The target, a bacterial DUF488 domain-containing protein: MAGDEVFLERVHDELRARERPEEGPEPPPGERFLVDRMWPRGVSKTAMEGVTWLRAVAPSAELRTWFGHDPDRFAEFSERYRTELESNPEALDPLLSAAGRGPVTLLYAAKDTEHNHAVVLREYLAERSAGGGGGI

The starting binder, a 72-residue minibinder: DEEDIDRMSDIYAALWDRLYDLRKDQGLSASDPAVREVRYQLRAIEAILKKYGFDDFYDDEDLEEYFLYYLQ

The two are predicted to dock like this:
């Protein structure tokens, strides 16, 4: 994924930007992927037209339940989530293919914009870009 | 199992579409029986998914802000 950038956006902020573009920053560029396992509460499928729902990259239910959105657990969550991503690398294929074509934006629902799985996923992808991926 | 969760999540997404159609396109109030029925079905799915460990939904405060922004 050399040269392409991966962005993050909360689903709520993405949809607000579409309806009222003058009220906040311009949304990030590129192909959109929803990286949550569960459909975001309060969002219509029509509003998400053109967004690819890539639920397979989301953390396992077991890991998510353990994490409980607790910032004190984020460091360990990050290590365990990276292990899950490493154990199922094929789940990343649609995302990697899109990143080869241009920029990508990961959409997520979590309220905590600093301690969520999308932050970890972006870092993971950036590391693979810098490191060349290794032998699969 | 994960397949059942994915199916319920698909139904959940379709119910949100129905809720927006009732509220936005048809102009029905939150107290309308059809709107209340859809909201009941949404809550029922949320309760089931919570039993499978999916309890990181938007809270009610986020949902109300979203409705005010997109359904006014």
């Amino acid at each position: 994924m050399a040269g392409d950038e991966v962005f993050l956006e909360r689903v709520h902020d993405e949809l607000r930007a579409r309806e009222r573009p003058e009220e906040g920053p311009e949304p990030p560029p590129g192909e959109r992927f929803l990286v949550d396992r569960m459909w975001p509460r309060g969002v219509s499928k029509t509003a998400m037209e053109g967004v690819t729902w890539l639920r397979a990259v989301a953390p396992s239910a077991e890991l998510r339940t353990w994490f409980g959105h607790d910032p004190d657990r984020f460091a360990e969550f990050s290590e365990r989530y990276r292990t899950e991503l490493e154990s199922n690398p094929e789940a990343l294929d649609p995302l990697l293919s899109a990143a080869g074509r241009g920029p990508v934006t990961l959409l997520y629902a979590a309220k905590d914009t600093e301690h969520n799985h999308a932050v970890v996923l972006r870092e993971y992808l950036a590391e693979r870009s810098a490191g060349g991926g290794g032998g699969i | 199992d994960e397949e059942d969760i994915d199916r319920m999540s698909d139904i959940y997404a379709a119910l949100w579409d129905r809720l927006y159609d009732l509220r936005k396109d048809q102009g029905l109030s939150a107290s309308d029986p059809a709107v209340r029925e859809v909201r009941y079905q949404l809550r029922a799915i949320e309760a089931i998914l919570k039993k499978y460990g999916f309890d990181d939904f938007y809270d009610d405060e986020d949902l109300e802000e979203y409705f005010l922004y997109y359904l006014q």

The site centres on a target loop running from Arg37 to Ser44, which mixes arginines with the hydrophobic Met38 and Trp39. Around it lie the target's Arg10, Lys45, Arg55, Arg64 and Lys111, so much of the surface is positively charged. The binder meets it with three helices and the loop between the second and third. All structures and binding changes here come from a computational model that assesses predicted interfaces, and none is measured. Substitutions are always in the binder, and each step is compared with the current lead, initially the starting design.

Per the model, Asp6Gly + Glu46Gln + Tyr70Phe probably impairs recognition severely. In the lead, Asp6 on the first helix forms salt bridges with target Arg37 and Arg55, Glu46 on the second pairs with target Arg41, and Tyr70 on the third rests against target Glu19. The variant cannot be placed reliably, so its contacts are unknown, but losing acids that face arginines is a plausible cause.

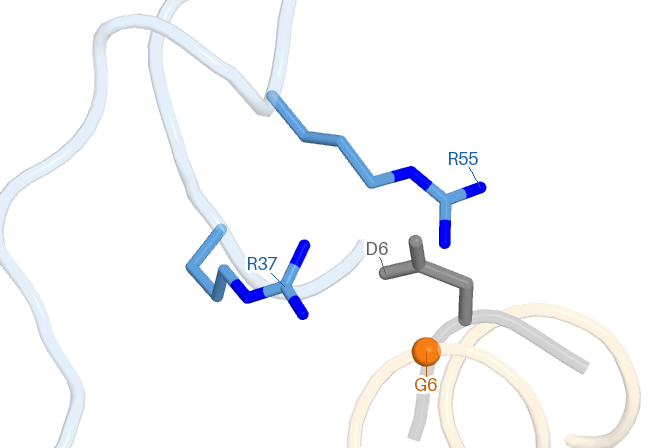
Asp6Gly beside target Arg37 and Arg55, with the old side chain in gray, the new in orange and target residues in blue. The close-ups each come from a single predicted structure, whose polar contacts are dashed; the text follows the consensus of the predictions, so the two can differ.

It would seem that Glu2Phe + Ala13Arg + Asp60Phe leaves predicted affinity lower. Phe2 trades a salt bridge with target Arg37 for packing on Ala61 and Glu62. Phe60, in the third helix, reaches target Arg41 only through its backbone, where the aspartate paired by charge. Arg13 adds contact with target Trp53 but puts a positive charge beside Lys45. All three may weaken the charge match.

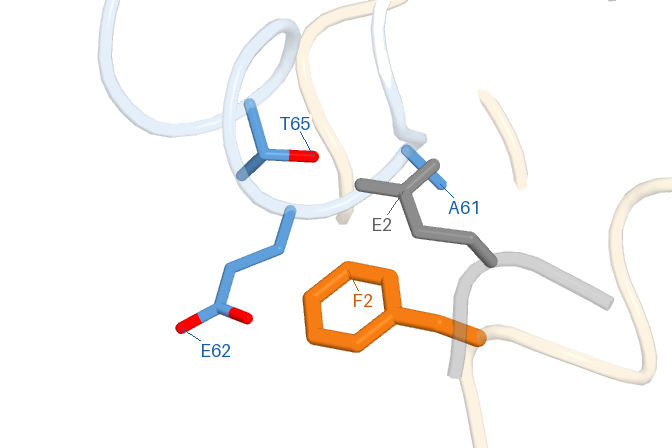
Glu2Phe near target Ala61, Glu62 and Thr65, with the old binder laid onto the new pose.

The binder bearing Glu46Asp is predicted to engage the target about as tightly as the current lead, which stays. The shorter acid still forms the salt bridge with target Arg41, so either length appears to serve in this setting.

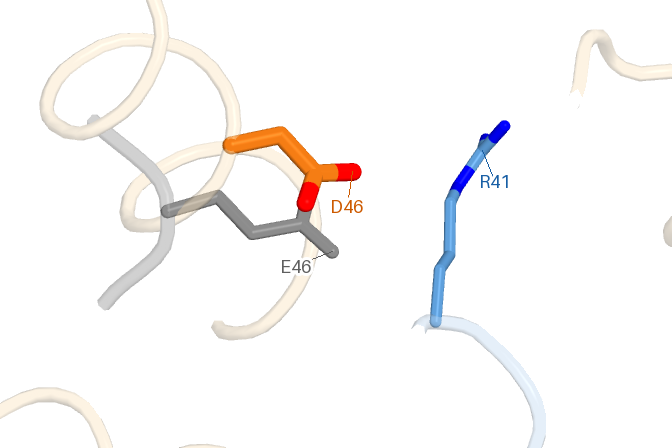
Glu46Asp beside target Arg41.

For Ala14Glu + Leu63Phe + Tyr66Leu, the predicted outcome is little change in affinity, and the lead is kept. Glu14 gains a salt bridge with target Lys45, and Phe63 extends its packing from target Arg41 to Gly42. The smaller Leu66 keeps target His12 but loses Leu15, Gly42 and Val43. Gains and losses may cancel.

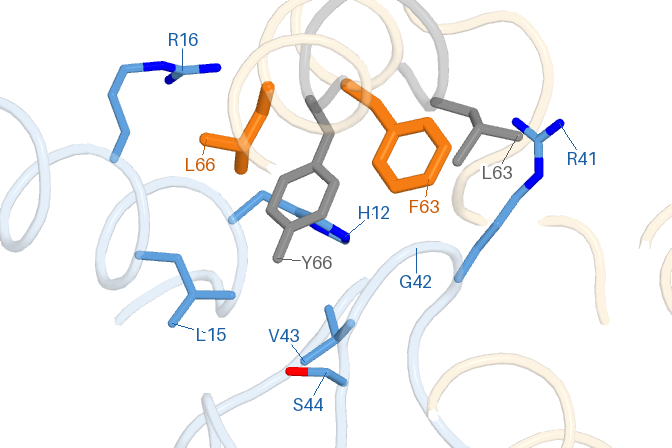
Tyr66Leu and Leu63Phe with target His12, Leu15, Arg16 and Arg41 to Ser44.

According to the model, Ala13Phe + Tyr20Glu + Tyr52Asp probably weakens recognition. Tyr20 lay against target Gly42 and hydrogen-bonded to its backbone, whereas Glu20 bonds to Ser44 and Thr46 instead. Phe13 adds target Trp53, and the backbone of Asp52 bonds to target Thr65. The new contacts may not repay the lost ring, though bulk at position 13 could also be costly.

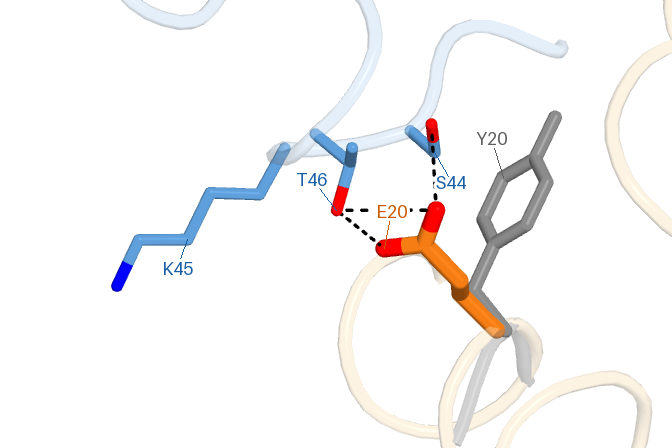
Tyr20Glu near target Ser44, Lys45 and Thr46, with the old binder laid onto the new pose.

Asp59Ser appears to lower the computed affinity. This loop aspartate formed a salt bridge with target Lys111, while the short, neutral serine makes no lasting contact. Because the substitution comes alone, it is good evidence that the acid contributes.

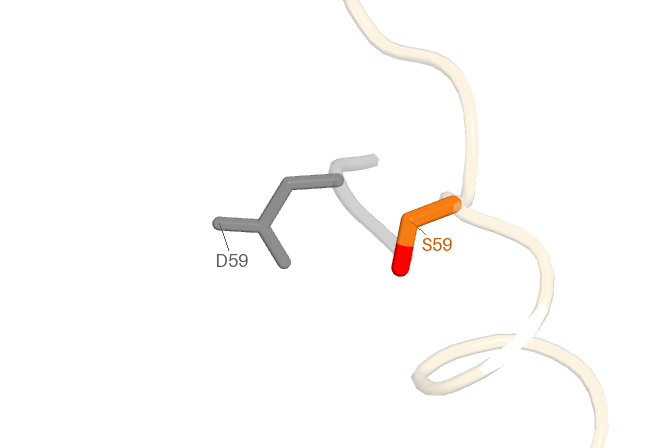
Asp59Ser, with the old binder laid onto the new pose and no target residue close enough to draw.

With Asp6Tyr + Trp16Gln + Tyr20Leu, the binder is expected to engage far less tightly than the current lead, and no dependable pose emerges. The acid facing target Arg37 and Arg55 is gone, as are the rings covering target Arg41, Gly42 and Ser44. Glycine has no side chain, so it leaves backbone exposed for a flat ring to lie on. Any of these losses could matter.

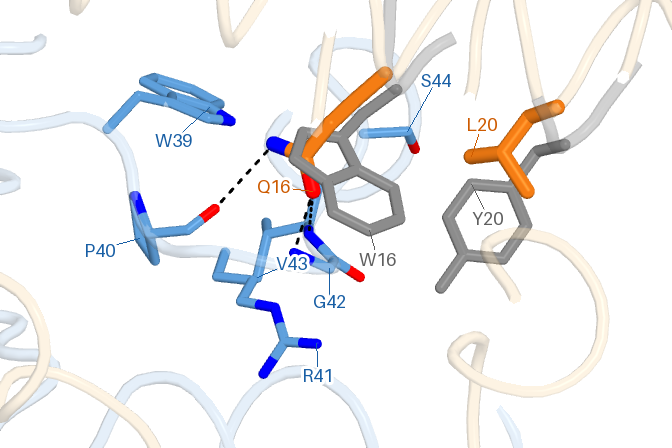
Trp16Gln and Tyr20Leu along target Trp39 to Ser44.

The prediction for Trp16Tyr + Glu46Asp + Tyr58Leu is a loss of affinity. Tyr16 still covers target Arg41 and Gly42, adding Val43 and a hydrogen bond to the Gly42 backbone. Asp46 now only grazes target Arg41, and Leu58, like the tyrosine before it, makes marginal contact. A substitution tolerated alone can thus lose its salt bridge in company, although the cause of the decline is not isolated.

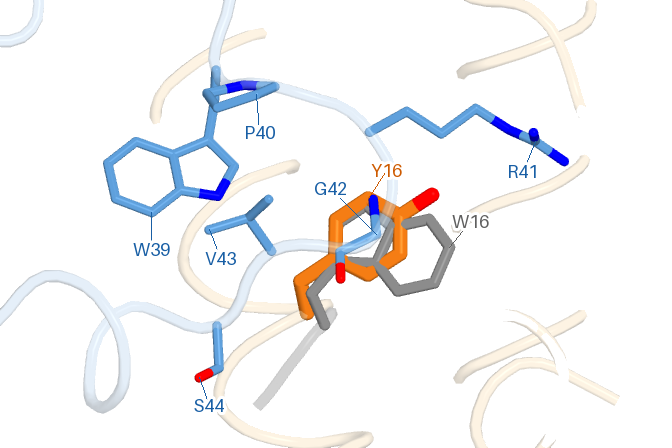
Trp16Tyr along target Trp39 to Ser44.

Per the model, Asp17Thr probably enhances recognition, and it becomes the current lead. In the first helix, Asp17 packed against target Ser44 and Lys45 and bonded to the backbones of Lys45 and Thr46. Threonine keeps only the Lys45 backbone bond, so the contacts do not explain the gain. A neutral hydroxyl may simply cost less to shield from water than a carboxylate.

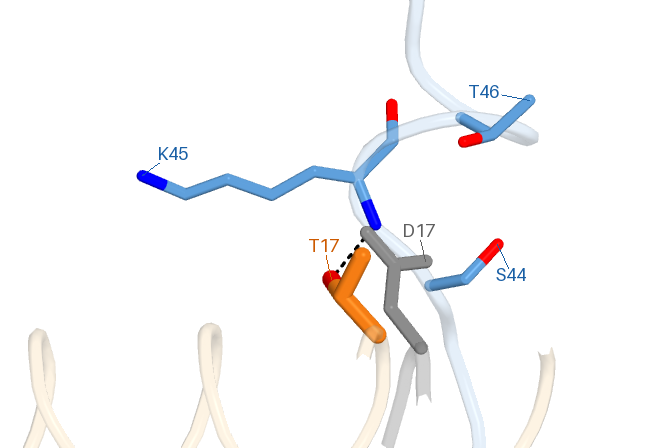
Asp17Thr beside target Ser44, Lys45 and Thr46.

It would seem that Asp6Leu + Asp10Gly + Phe54Tyr leaves predicted affinity much lower, with no trustworthy pose. Both aspartates paired with target Arg55, while Phe54 packed against target Met38 and Arg64. Removing those acids is the likeliest explanation, and glycine may also loosen the first helix.

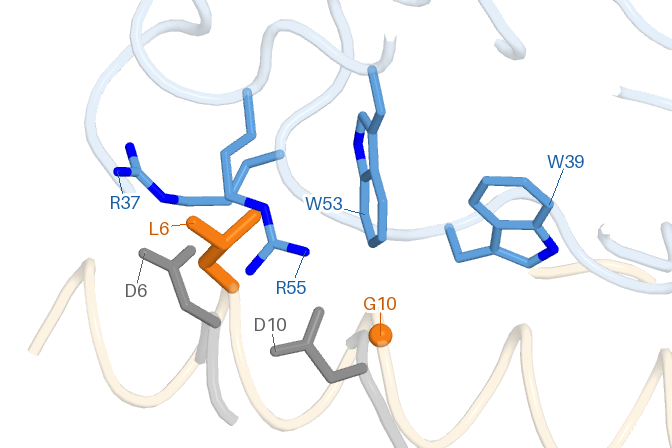
Asp6Leu and Asp10Gly near target Arg37, Trp39, Trp53 and Arg55, with the variant laid onto the earlier design's pose.

The binder bearing Ile5Glu + Tyr52Glu + Phe54Gln is modelled as engaging more tightly than the current lead, and replaces it. Position 5 exchanges packing on target Arg37 for a salt bridge with Arg64. In the loop, Gln54 gives up target Met38 but hydrogen-bonds to Arg64, Thr65 and the backbone of Ala61. Glu52 retains the bond from its own backbone to target Thr65. Polar partners seem to suit this patch, though the credit belongs to the set.

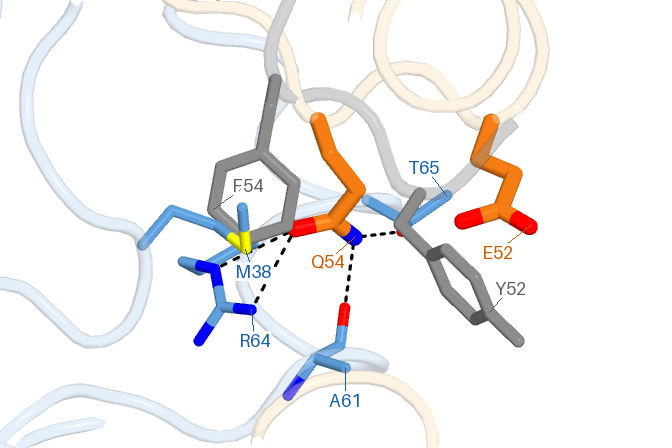
Phe54Gln and Tyr52Glu near target Met38, Ala61, Arg64 and Thr65.

For Tyr58Leu + Asp62Glu + Tyr70Ile, the predicted outcome is a gain of affinity, and all three are carried forward. Asp62 has lost its starting salt bridge with target Arg10 by this stage, and the longer glutamate restores it. Leu58 packs on target His12 and bonds through its backbone to Arg41, where the tyrosine packed. Ile70 settles against target Glu19, which Tyr70 was by now only brushing. Leu58 also appeared in a weaker variant, so its own contribution is uncertain.

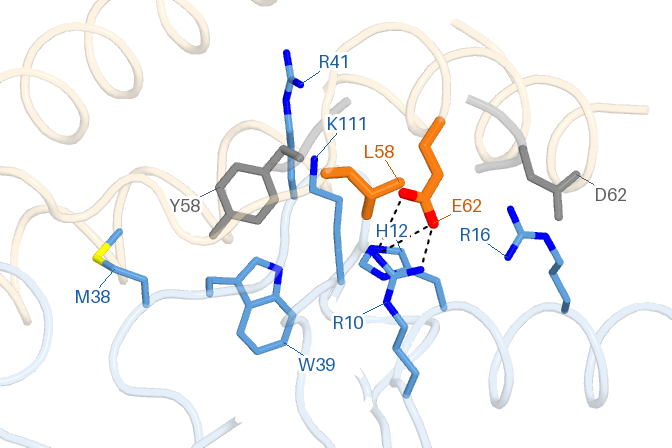
Tyr58Leu and Asp62Glu near target Arg10, His12, Arg16, Met38, Trp39, Arg41 and Lys111.

In the model, Tyr69Phe probably leaves recognition intact, and the lead is unchanged. This third-helix ring still lies against target Arg16, Glu19 and Arg20. The hydrogen bond to target Glu23 goes with the hydroxyl, which suggests that it was worth little.

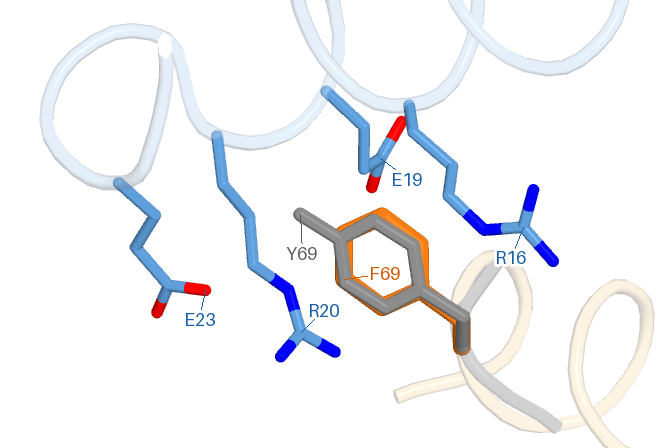
Tyr69Phe among target Arg16, Glu19, Arg20 and Glu23.

Glu46Asp + Leu49Tyr + Glu62Gly appears to reduce the computed affinity. Asp46 keeps its salt bridge with target Arg41 but packs less, and Tyr49 meets target Met38 as leucine did. The clearest loss is the salt bridge to target Arg10, which Gly62 cannot form, although it is not tested alone.

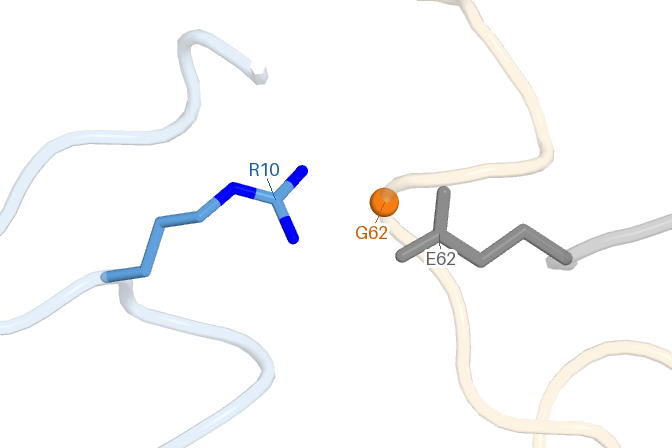
Glu62Gly near target Arg10, with the old binder laid onto the new pose.

With Glu5Asp + Asp10Glu + Ile70Pro, the binder is expected to hold the target less tightly than the current lead does. The shorter Asp5 loses target Arg64 and Met38. Pro70, a poor fit for a helix, leaves target Glu19, and the neighbouring binder Tyr69 loses packing too. Glu10 keeps target Arg55 and adds Lys45 and Trp53, apparently without making up the difference.

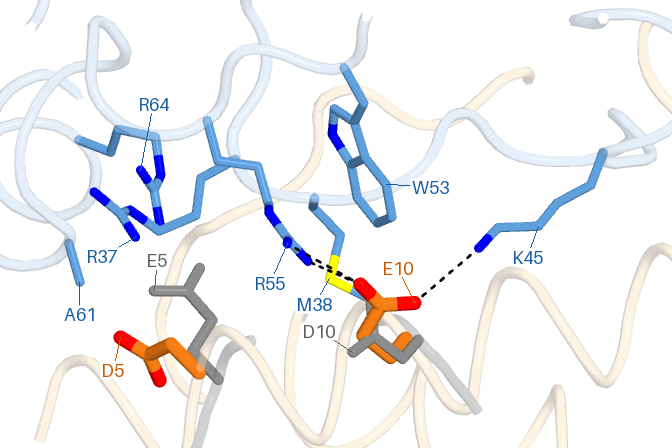
Asp10Glu and Glu5Asp near target Arg37, Met38, Lys45, Trp53, Arg55, Ala61 and Arg64.

The prediction for Asp6Glu + Tyr12Asn + Phe57Leu is a large loss of affinity, and the variant has no reliable pose. Tyr12 packed on target Trp39 and Arg41, and Phe57 on Arg41, so that arginine loses aromatic neighbours. Glu6 preserves the charge but may not fit between target Arg37 and Arg55. These effects cannot be separated.

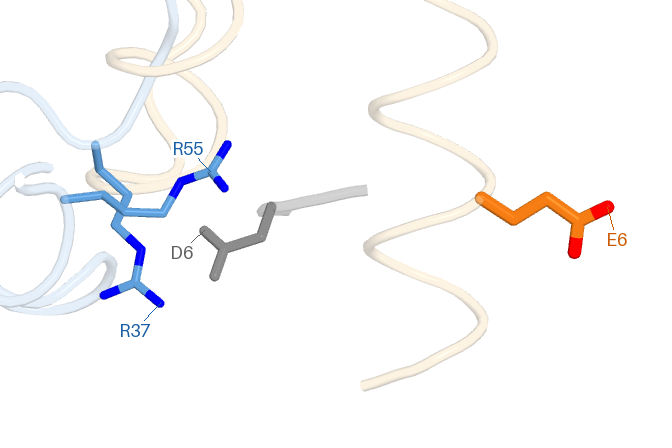
Asp6Glu near target Arg37 and Arg55, with the variant laid onto the earlier design's pose.

The best design overall carries Ile5Glu + Asp17Thr + Tyr52Glu + Phe54Gln + Tyr58Leu + Asp62Glu + Tyr70Ile. It is predicted to bind far better than the start, with a confidently modelled interface.

Its sequence is: DEEDEDRMSDIYAALWTRLYDLRKDQGLSASDPAVREVRYQLRAIEAILKKEGQDDFLDDEELEEYFLYILQ

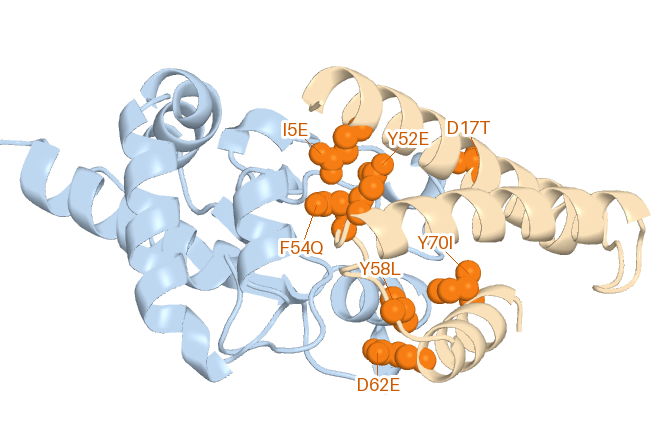
The final complex, with the target in pale blue, the binder in pale orange and side chains that differ from the start as orange spheres.

The predictions favor a binder that meets this target's positive charges with acids of suitable reach. On the first helix, these are Glu2 and Asp6 for target Arg37, Asp6 and Asp10 for Arg55, and Glu5 for Arg64. Further along, an acid at 46 and Asp60 face target Arg41, Asp59 faces Lys111, and Glu62 faces Arg10. Every variant that replaces Asp6 fares far worse in the model, though each carries other changes too.

The predictions also favor aromatic rings at binder positions 12, 16, 20 and 57 over the target's central loop, with neutral polar side chains at 17 and 54. The best design has hydrophobic packing at 49, 58 and 70, and either tyrosine or phenylalanine serves at 69. What they discourage, mostly on the evidence of combined substitutions, is removing paired acids, shortening Glu5, enlarging Ala13, stripping rings from the central loop's surface, and putting glycine or proline into the contacting helices.